An arginine on a glycine-rich loop is the landmark of this site on the target, a thymidylate kinase-like domain-containing protein from Streptomyces. Facing it is a three-helix minibinder of 73 residues. None of the binders described here has been made or assayed; their structures and binding outcomes are all computed.

Target sequence: MGDFWVLLGADYCGKSAVLEELAAREGRVLPVSVDPAALDEEYQVLTELRRTLGRMAPGRHSPDYTMAILNVAVAYHLDRLHRAPDGRTPLLDSYYYKILAKCRLFGLDEEPWRSYWSSLPQPAGVVFLDTDPEVAWRRSGSGARLNRLEYHGSSPTREGFVRFQRELRGALVDGAGHLFVEHVPGDEAGVAATADLVLRAMKE

Starting binder: MTEEEKEIVEFLRALADELEEMLENGEIDDGDGTTENIISNLRWAADVLTSSDDPEAKEWAKEIYDYFYEEYQ

Backbone model:
């Protein structure tokens, strides 16, 4: 097990806001994320890949192309772990676990990627942000912000989103079943208080 | 379409066009692609109201309108 943690949660659960808050604090935790505000200049290729992922739809592209694009995010996390300064504990946004969960939800053949990802360093623990899918729906702008990898059905309806996010949560929990997981509410307090809970969970 | 639906379609398309212009002019930083998703979904909601018989899709399209109408008032 590595000296790092992973922050997990379904879509729009509050991970980005928490990671941004932790980054602003400049404490012992090193947040790692593909969010554009978190990317150094040398990683700016990830901005274009995120736009590409936002335009993807289930079944539009070959599994090889889709998985190669998704795996760039995993490689980024590995590079950030390699470069992490002594004395700081990395907190990775999703690592490979959300990709694996979405592969299962969309019926993609996850091999050989699952075998490869299982061979990578595993975290010391996971903090799971639990957010009511109805709150996440409102955060998505009633579906206006959604890409096609975030809901069921032909349109980004509330029901299709809520159903998908419940399934995604289950898949994420199952995929982390071999790890220590601490659940934190992502929909009760403000961002600073949620970040405090995440830090507390990481000490345990 | 009803007159209400025609007004909704007009709003959704006008907003999508305005957001697209703001992206092109650099007035919005869209590094994560969220604004592009919004533009696409606004236009899709308008298309649903003009051409779909699916009541759930139409309900979704009207929810998008309500959300942005409140934001832009």
């Amino acid at each position: 097990m590595g000296d790092f943690w992973v922050l997990l949660g379904a879509d729009y659960c509050g991970k980005s806001a928490v990671l941004e808050e932790l980054a602003a604090r400049e404490g012992r935790v090193l947040p790692v994320s593909v969010d554009p505000a978190a990317l150094d200049e040398e990683y700016q290729v990830l901005t274009e890949l995120r736009r590409t992922l936002g335009r993807m739809a289930p079944g539009r592209h070959s599994p090889d192309y889709t998985m190669a694009i998704l795996n760039v995010a995993v490689a980024y996390h590995l590079d950030r772990l390699h470069r992490a300064p002594d004395g700081r504990t990395p907190l990775l946004d999703s690592y490979y676990y959300k990709i694996l969960a979405k592969c299962r939800l969309f019926g993609l053949d996850e091999e050989p990627w699952r075998s490869y990802w299982s061979s990578l360093p595993q975290p010391a623990g996971v903090v799971f942000l639990d957010t009511d899918p109805e709150v996440a729906w409102r955060r998505s702008g009633s579906g206006a912000r959604l890409n096609r990898l975030e809901y069921h059905g032909s349109s980004p309806t509330r029901e299709g989103f809520v159903r998908f996010q419940r399934e995604l949560r289950g898949a994420l929990v199952d995929g982390a079943g071999h790890l220590f997981v601490e659940h934190v509410p992502g929909d009760e307090a403000g961002v600073a208080a949620t970040a405090d809970l995440v830090l507390r969970a990481m000490k345990e | 379409m009803t007159e209400e639906e025609k007004e909704i379609v007009e709003f959704l398309r006008a907003l999508a066009d305005e957001l697209e212009e703001m992206l092109e002019n650099g007035e919005i930083d869209d590094g994560d692609g969220t604004t592009e998703n919004i533009i696409s979904n606004l236009r899709w909601a308008a298309d649903v109201l003009t051409s779909s018989d699916d009541p759930e899709a139409k309900e979704w399209a009207k929810e998008i309108y309500d959300y942005f109408y409140e934001e832009y008032q």

That arginine, target R145, meets the binder's second and third helices. All mutations are in the binder, and each mutant is built from, and compared with, the best design so far.

## T50I and D66E

Neither T50 in helix 2 nor D66 in helix 3 has a lasting contact with the target. Introducing T50I and D66E gives essentially no shift in predicted binding. The new side chains also stay clear of the target, which probably explains the indifference, and neither is kept.

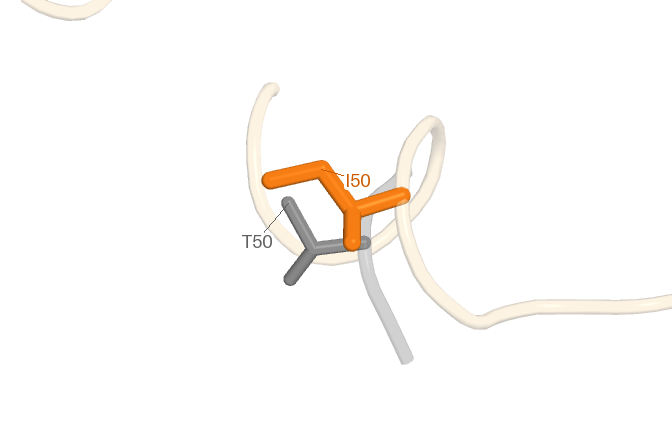
T50I, with the old side chain gray and the new one orange; target residues, blue in other close-ups, are too distant to draw. Here and below, any dashes link polar atoms that lie close in one sampled model; a bond that most other predictions lack is treated as absent in the text.

## G31W, N37D and I64Y

Binder loop residue G31 grazes target P36, T47 and R51, N37 in helix 2 hydrogen-bonds to the backbone of target R145, and I64 in helix 3 rests on target A144. Should the binder carry G31W, N37D and I64Y, its predicted affinity falls sharply. No reliable bound arrangement emerges. The aromatic rings may crowd the interface, and aspartate cannot donate a hydrogen bond as asparagine can, but these effects cannot be separated.

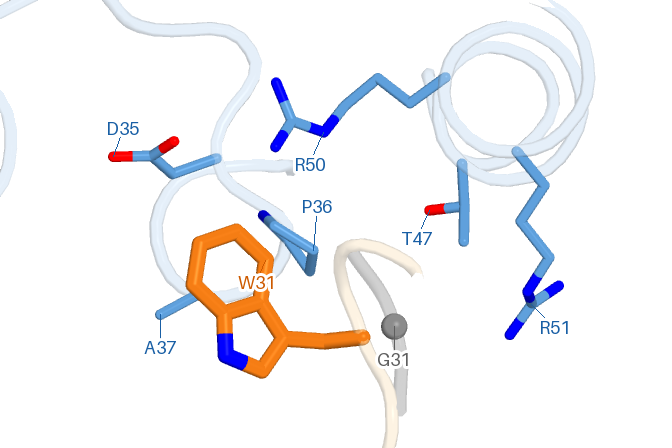
G31W, laid onto the earlier design's pose, near target P36, T47, R50 and R51.

## E36S

E36 in helix 2 forms a salt bridge with target R55. With E36S in place, the target is predicted to be engaged less well than by the best design so far. The mutant's placement is uncertain, but a short, neutral serine presumably forfeits a useful charge pairing.

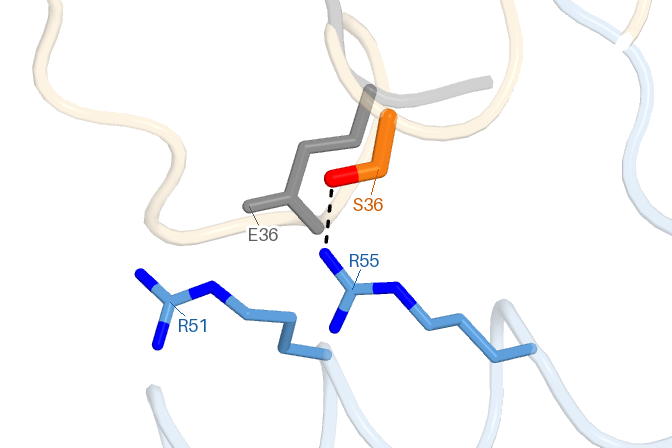
E36S beside target R51 and R55.

## R13Q, G33F and Q73D

R13 in helix 1, G33 in the loop after it and the terminal Q73 all lack persistent target contacts. Taken together, R13Q, G33F and Q73D are a predicted setback. The complex is poorly defined, and the original contacts do not explain why. One possibility is that the binder's loop needs glycine's small size or flexibility.

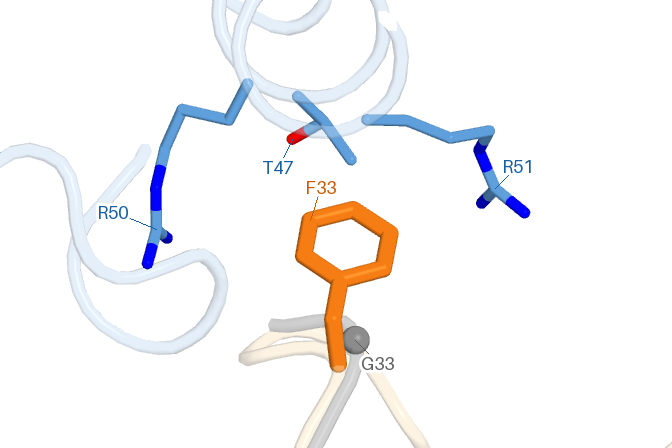
G33F with target T47, R50 and R51.

## E63P

E63 in helix 3 only brushes target W137, S142 and R158. In essence, E63P pushes modelled binding downward. No dependable pose results. Proline lacks the backbone amide hydrogen that a helix relies on, so it may distort this target-facing helix as well as removing a polar side chain.

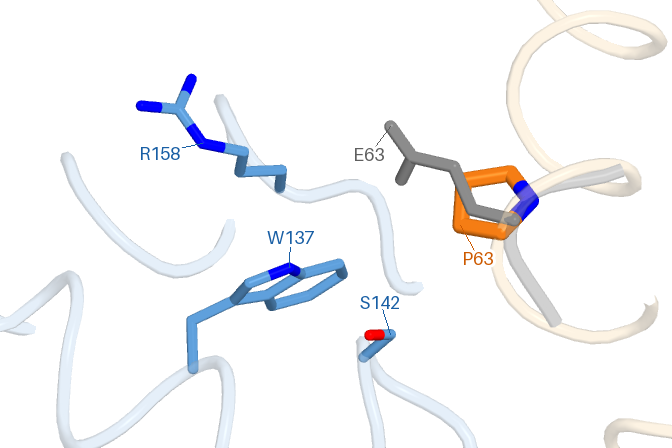
E63P with target W137, S142 and R158.

## A57Q and I64Y

In helix 3, A57 lies just within reach of target S155, while I64 sits against target A144. With A57Q and I64Y installed, the binder is expected to prove far inferior. It cannot be placed on the target with confidence. Both mutants containing I64Y fare badly, suggesting that tyrosine is too bulky here, although neither isolates it.

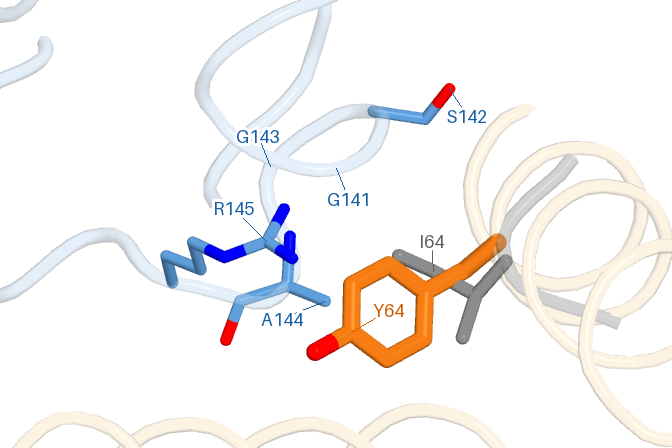
I64Y, laid onto the earlier design's pose, beside target G141 through R145.

## T34I

T34 in helix 2 leans on target R145. Introducing T34I brings an improvement in predicted binding. Isoleucine keeps the same partner, and its larger nonpolar surface plausibly suits the hydrocarbon stem of the arginine. This mutant replaces the starting binder as the best design so far.

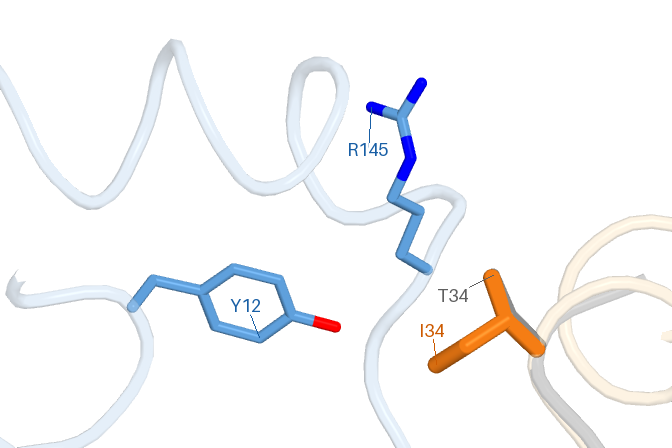
T34I beside target Y12 and R145.

## I34Q and W60R

Binder I34 lies against target R145, while W60 in helix 3 covers target P156 and T157 and hydrogen-bonds to the target backbone at S142 and P156. Should the binder carry I34Q and W60R, its computed affinity drops steeply. No trustworthy complex is obtained. Both mutations trade a largely nonpolar side chain for a polar one, so lost packing at either position could be responsible.

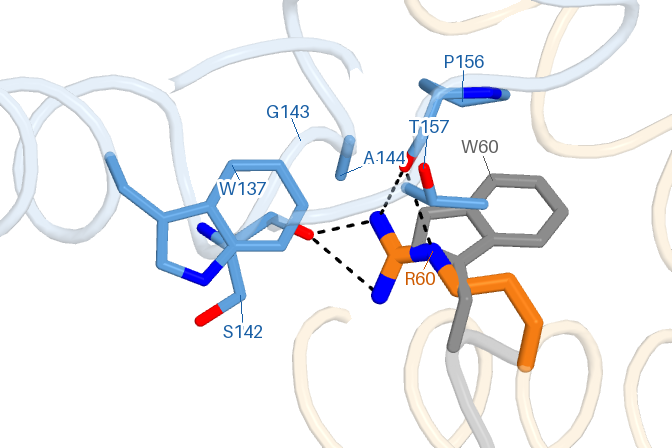
W60R among target W137, S142, A144, P156 and T157.

## W44Q and F68L

W44 in helix 2 lies across target S154, S155 and P156, and F68 in helix 3 contacts target A144. With W44Q and F68L in place, the target is predicted to be engaged far better than by the best design so far.

Q44 hydrogen-bonds to the backbone of target S154 and to target S155, against which it also rests, while L68 retains the contact with target A144. Elsewhere, binder N37 gains packing with target N147 and binder Y67 with target A144, whereas binder I38 loses its contact with target R145. An amide probably suits these serines better than a bulky ring does, though the smaller leucine may also help the helices settle. Both mutations are carried forward.

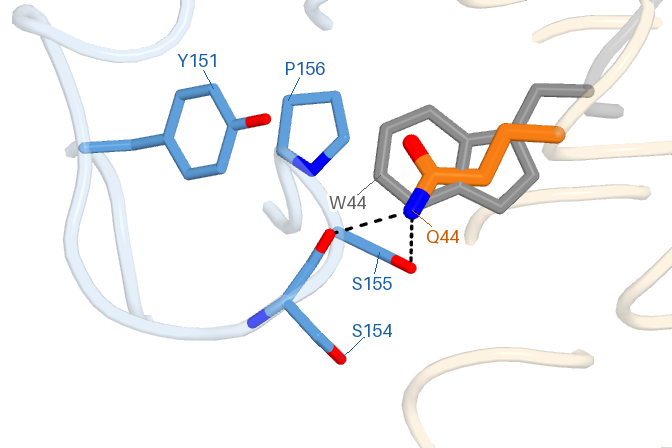
W44Q with target Y151, S154, S155 and P156.

## W60L and L68F

Binder W60 now nestles among target W137, S155, P156 and T157, keeping its hydrogen bonds to the target backbone, and binder L68 touches target A144. The combination of W60L and L68F amounts to a large predicted setback. The binding geometry is unresolved. Leucine offers neither tryptophan's broad face nor its hydrogen-bond donor, which is a likely cause, but restoring phenylalanine at position 68 may contribute.

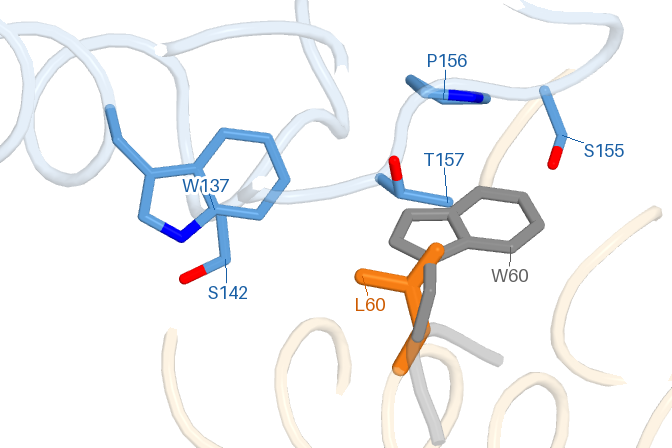
W60L among target W137, S142, S155, P156 and T157.

## D29L

D29, in the loop between binder helices 1 and 2, makes no sustained contact with the target. In short, D29L pushes computed binding far downward. The mutant has no well-defined position on the target, and direct contacts do not account for the loss. Aspartate stays.

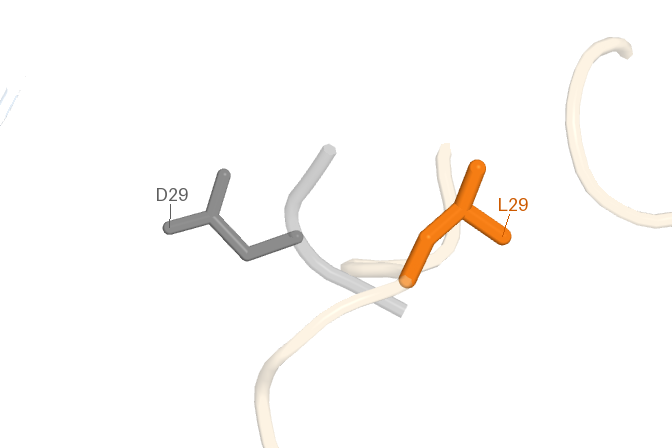
D29L, laid onto the earlier design's pose, with no target residue near enough to draw.

## E21A, G31P and I64L

E21 in helix 1 has no regular target partner, binder G31 skims target P36, T47, R50 and R51, and binder I64 rests on target A144. With E21A, G31P and I64L installed, the binder is predicted to prove superior.

P31 settles against target P36, and L64 keeps the contact with target A144. Binder I38 regains target R145, while binder Y67 and L68 lose their packing against target A144. Proline may stiffen the loop and add nonpolar contact, but the gain cannot be assigned to one mutation. All three are carried forward.

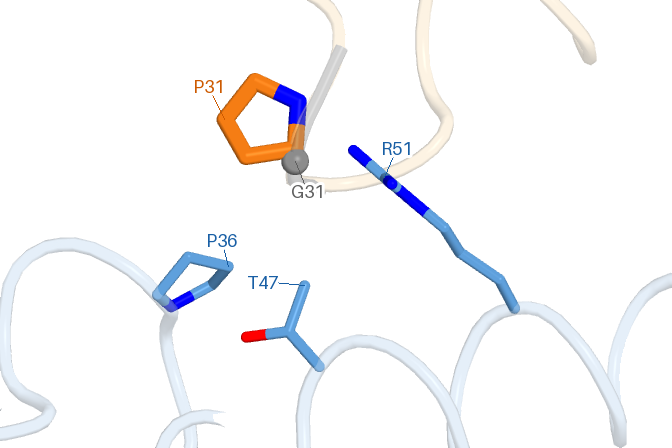
G31P beside target P36, T47 and R51.

## E10A, M22K and I38M

E10 and M22 in helix 1 make no stable target contacts, whereas I38 in helix 2 lies against target A144 and R145 and shares a backbone-to-backbone hydrogen bond with that alanine. Introducing E10A, M22K and I38M yields no appreciable shift in predicted binding. M38 keeps only the packing against target A144, suggesting that the other contacts are dispensable or compensated. The mutations are not retained.

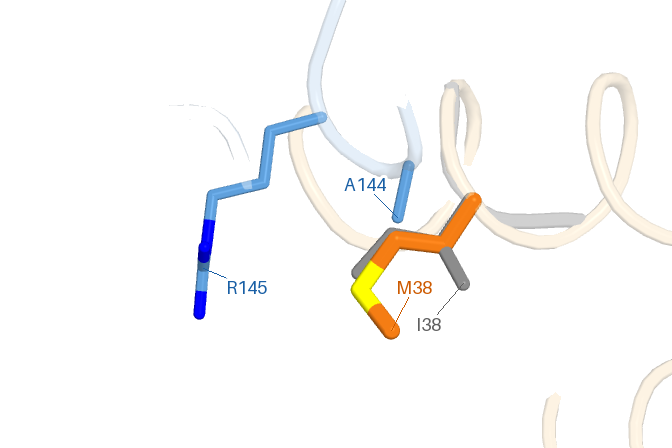
I38M beside target A144 and R145.

## D29L and I38M

Binder D29 still has no consistent target partner, and binder I38 contacts target A144 and R145 as before. Should the binder carry D29L and I38M, its expected affinity holds roughly steady. L29 forms no lasting contact, and M38 again rests on target A144 alone. The earlier penalty for D29L therefore seems to depend on context, perhaps because P31 now steadies the loop, although other positions differ too. Neither mutation is kept.

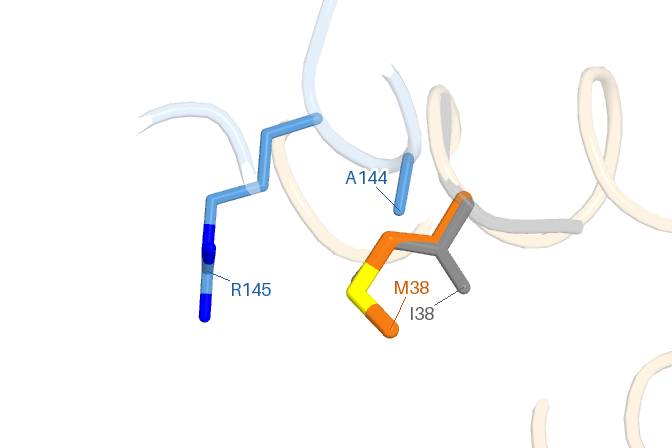
I38M in this mutant, with target A144 and R145.

## N25S and T50E

N25 in helix 1 and T50 in helix 2 have no enduring contacts with the target. With N25S and T50E in place, the target is predicted to be engaged about as well as by the best design so far. Neither replacement gains a partner, which is the likely reason, and the design is left unchanged.

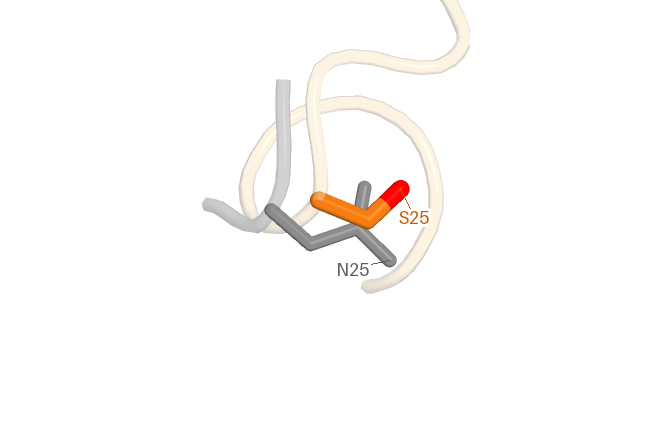
N25S, with no target residue close enough to be shown.

## What the target asks of a binder

The best design overall carries E21A, G31P, T34I, W44Q, I64L and F68L. It is predicted to bind far better than the starting binder, and its modelled interface is confident.

Final binder: MTEEEKEIVEFLRALADELEAMLENGEIDDPDGITENIISNLRQAADVLTSSDDPEAKEWAKELYDYLYEEYQ

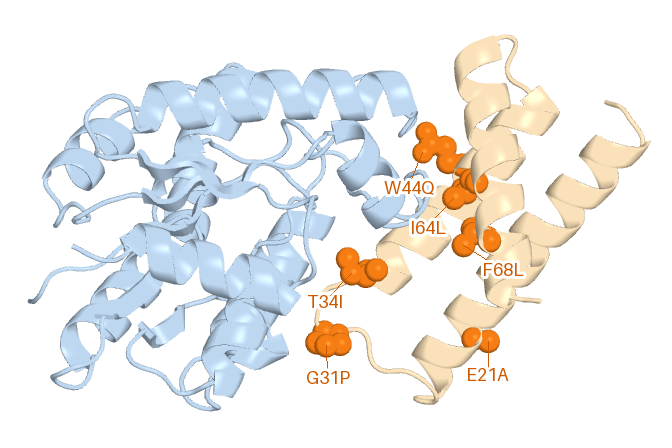
The final complex, with the target pale blue, the binder pale orange and side chains that differ from the start as orange spheres.

The predictions favor a binder that meets the target loop from G141 to N147 with aliphatic packing and hydrogen bonds. Binder I34, I38 and L64 provide medium-sized nonpolar side chains around target A144 and R145. The amides of binder N37 and N41 bond to the loop's backbone, and binder Y67 rests on target G141 while bonding to target R145.

Along target S154 to T157, the favored side chains are an amide at binder position 44 and tryptophan at 60, although neither position is varied alone. Nearby, binder E56 bonds to target T157 despite lying close to the like-charged target E159, and binder E63 bonds to target W137 and S142. On the other flank, an acidic residue at binder position 36 pairs with target R55, binder P31 and D32 meet target P36, and the backbone of binder D30 bonds to target R51.

The predictions argue against removing the binder's charge at 36 or placing proline at 63 and, less directly, against replacing W60 or putting large aromatics at 31, 33 or 64. Positions without target contacts are often tolerant, but those in the binder's first loop call for caution, since the same mutation can be costly in one design and harmless in another.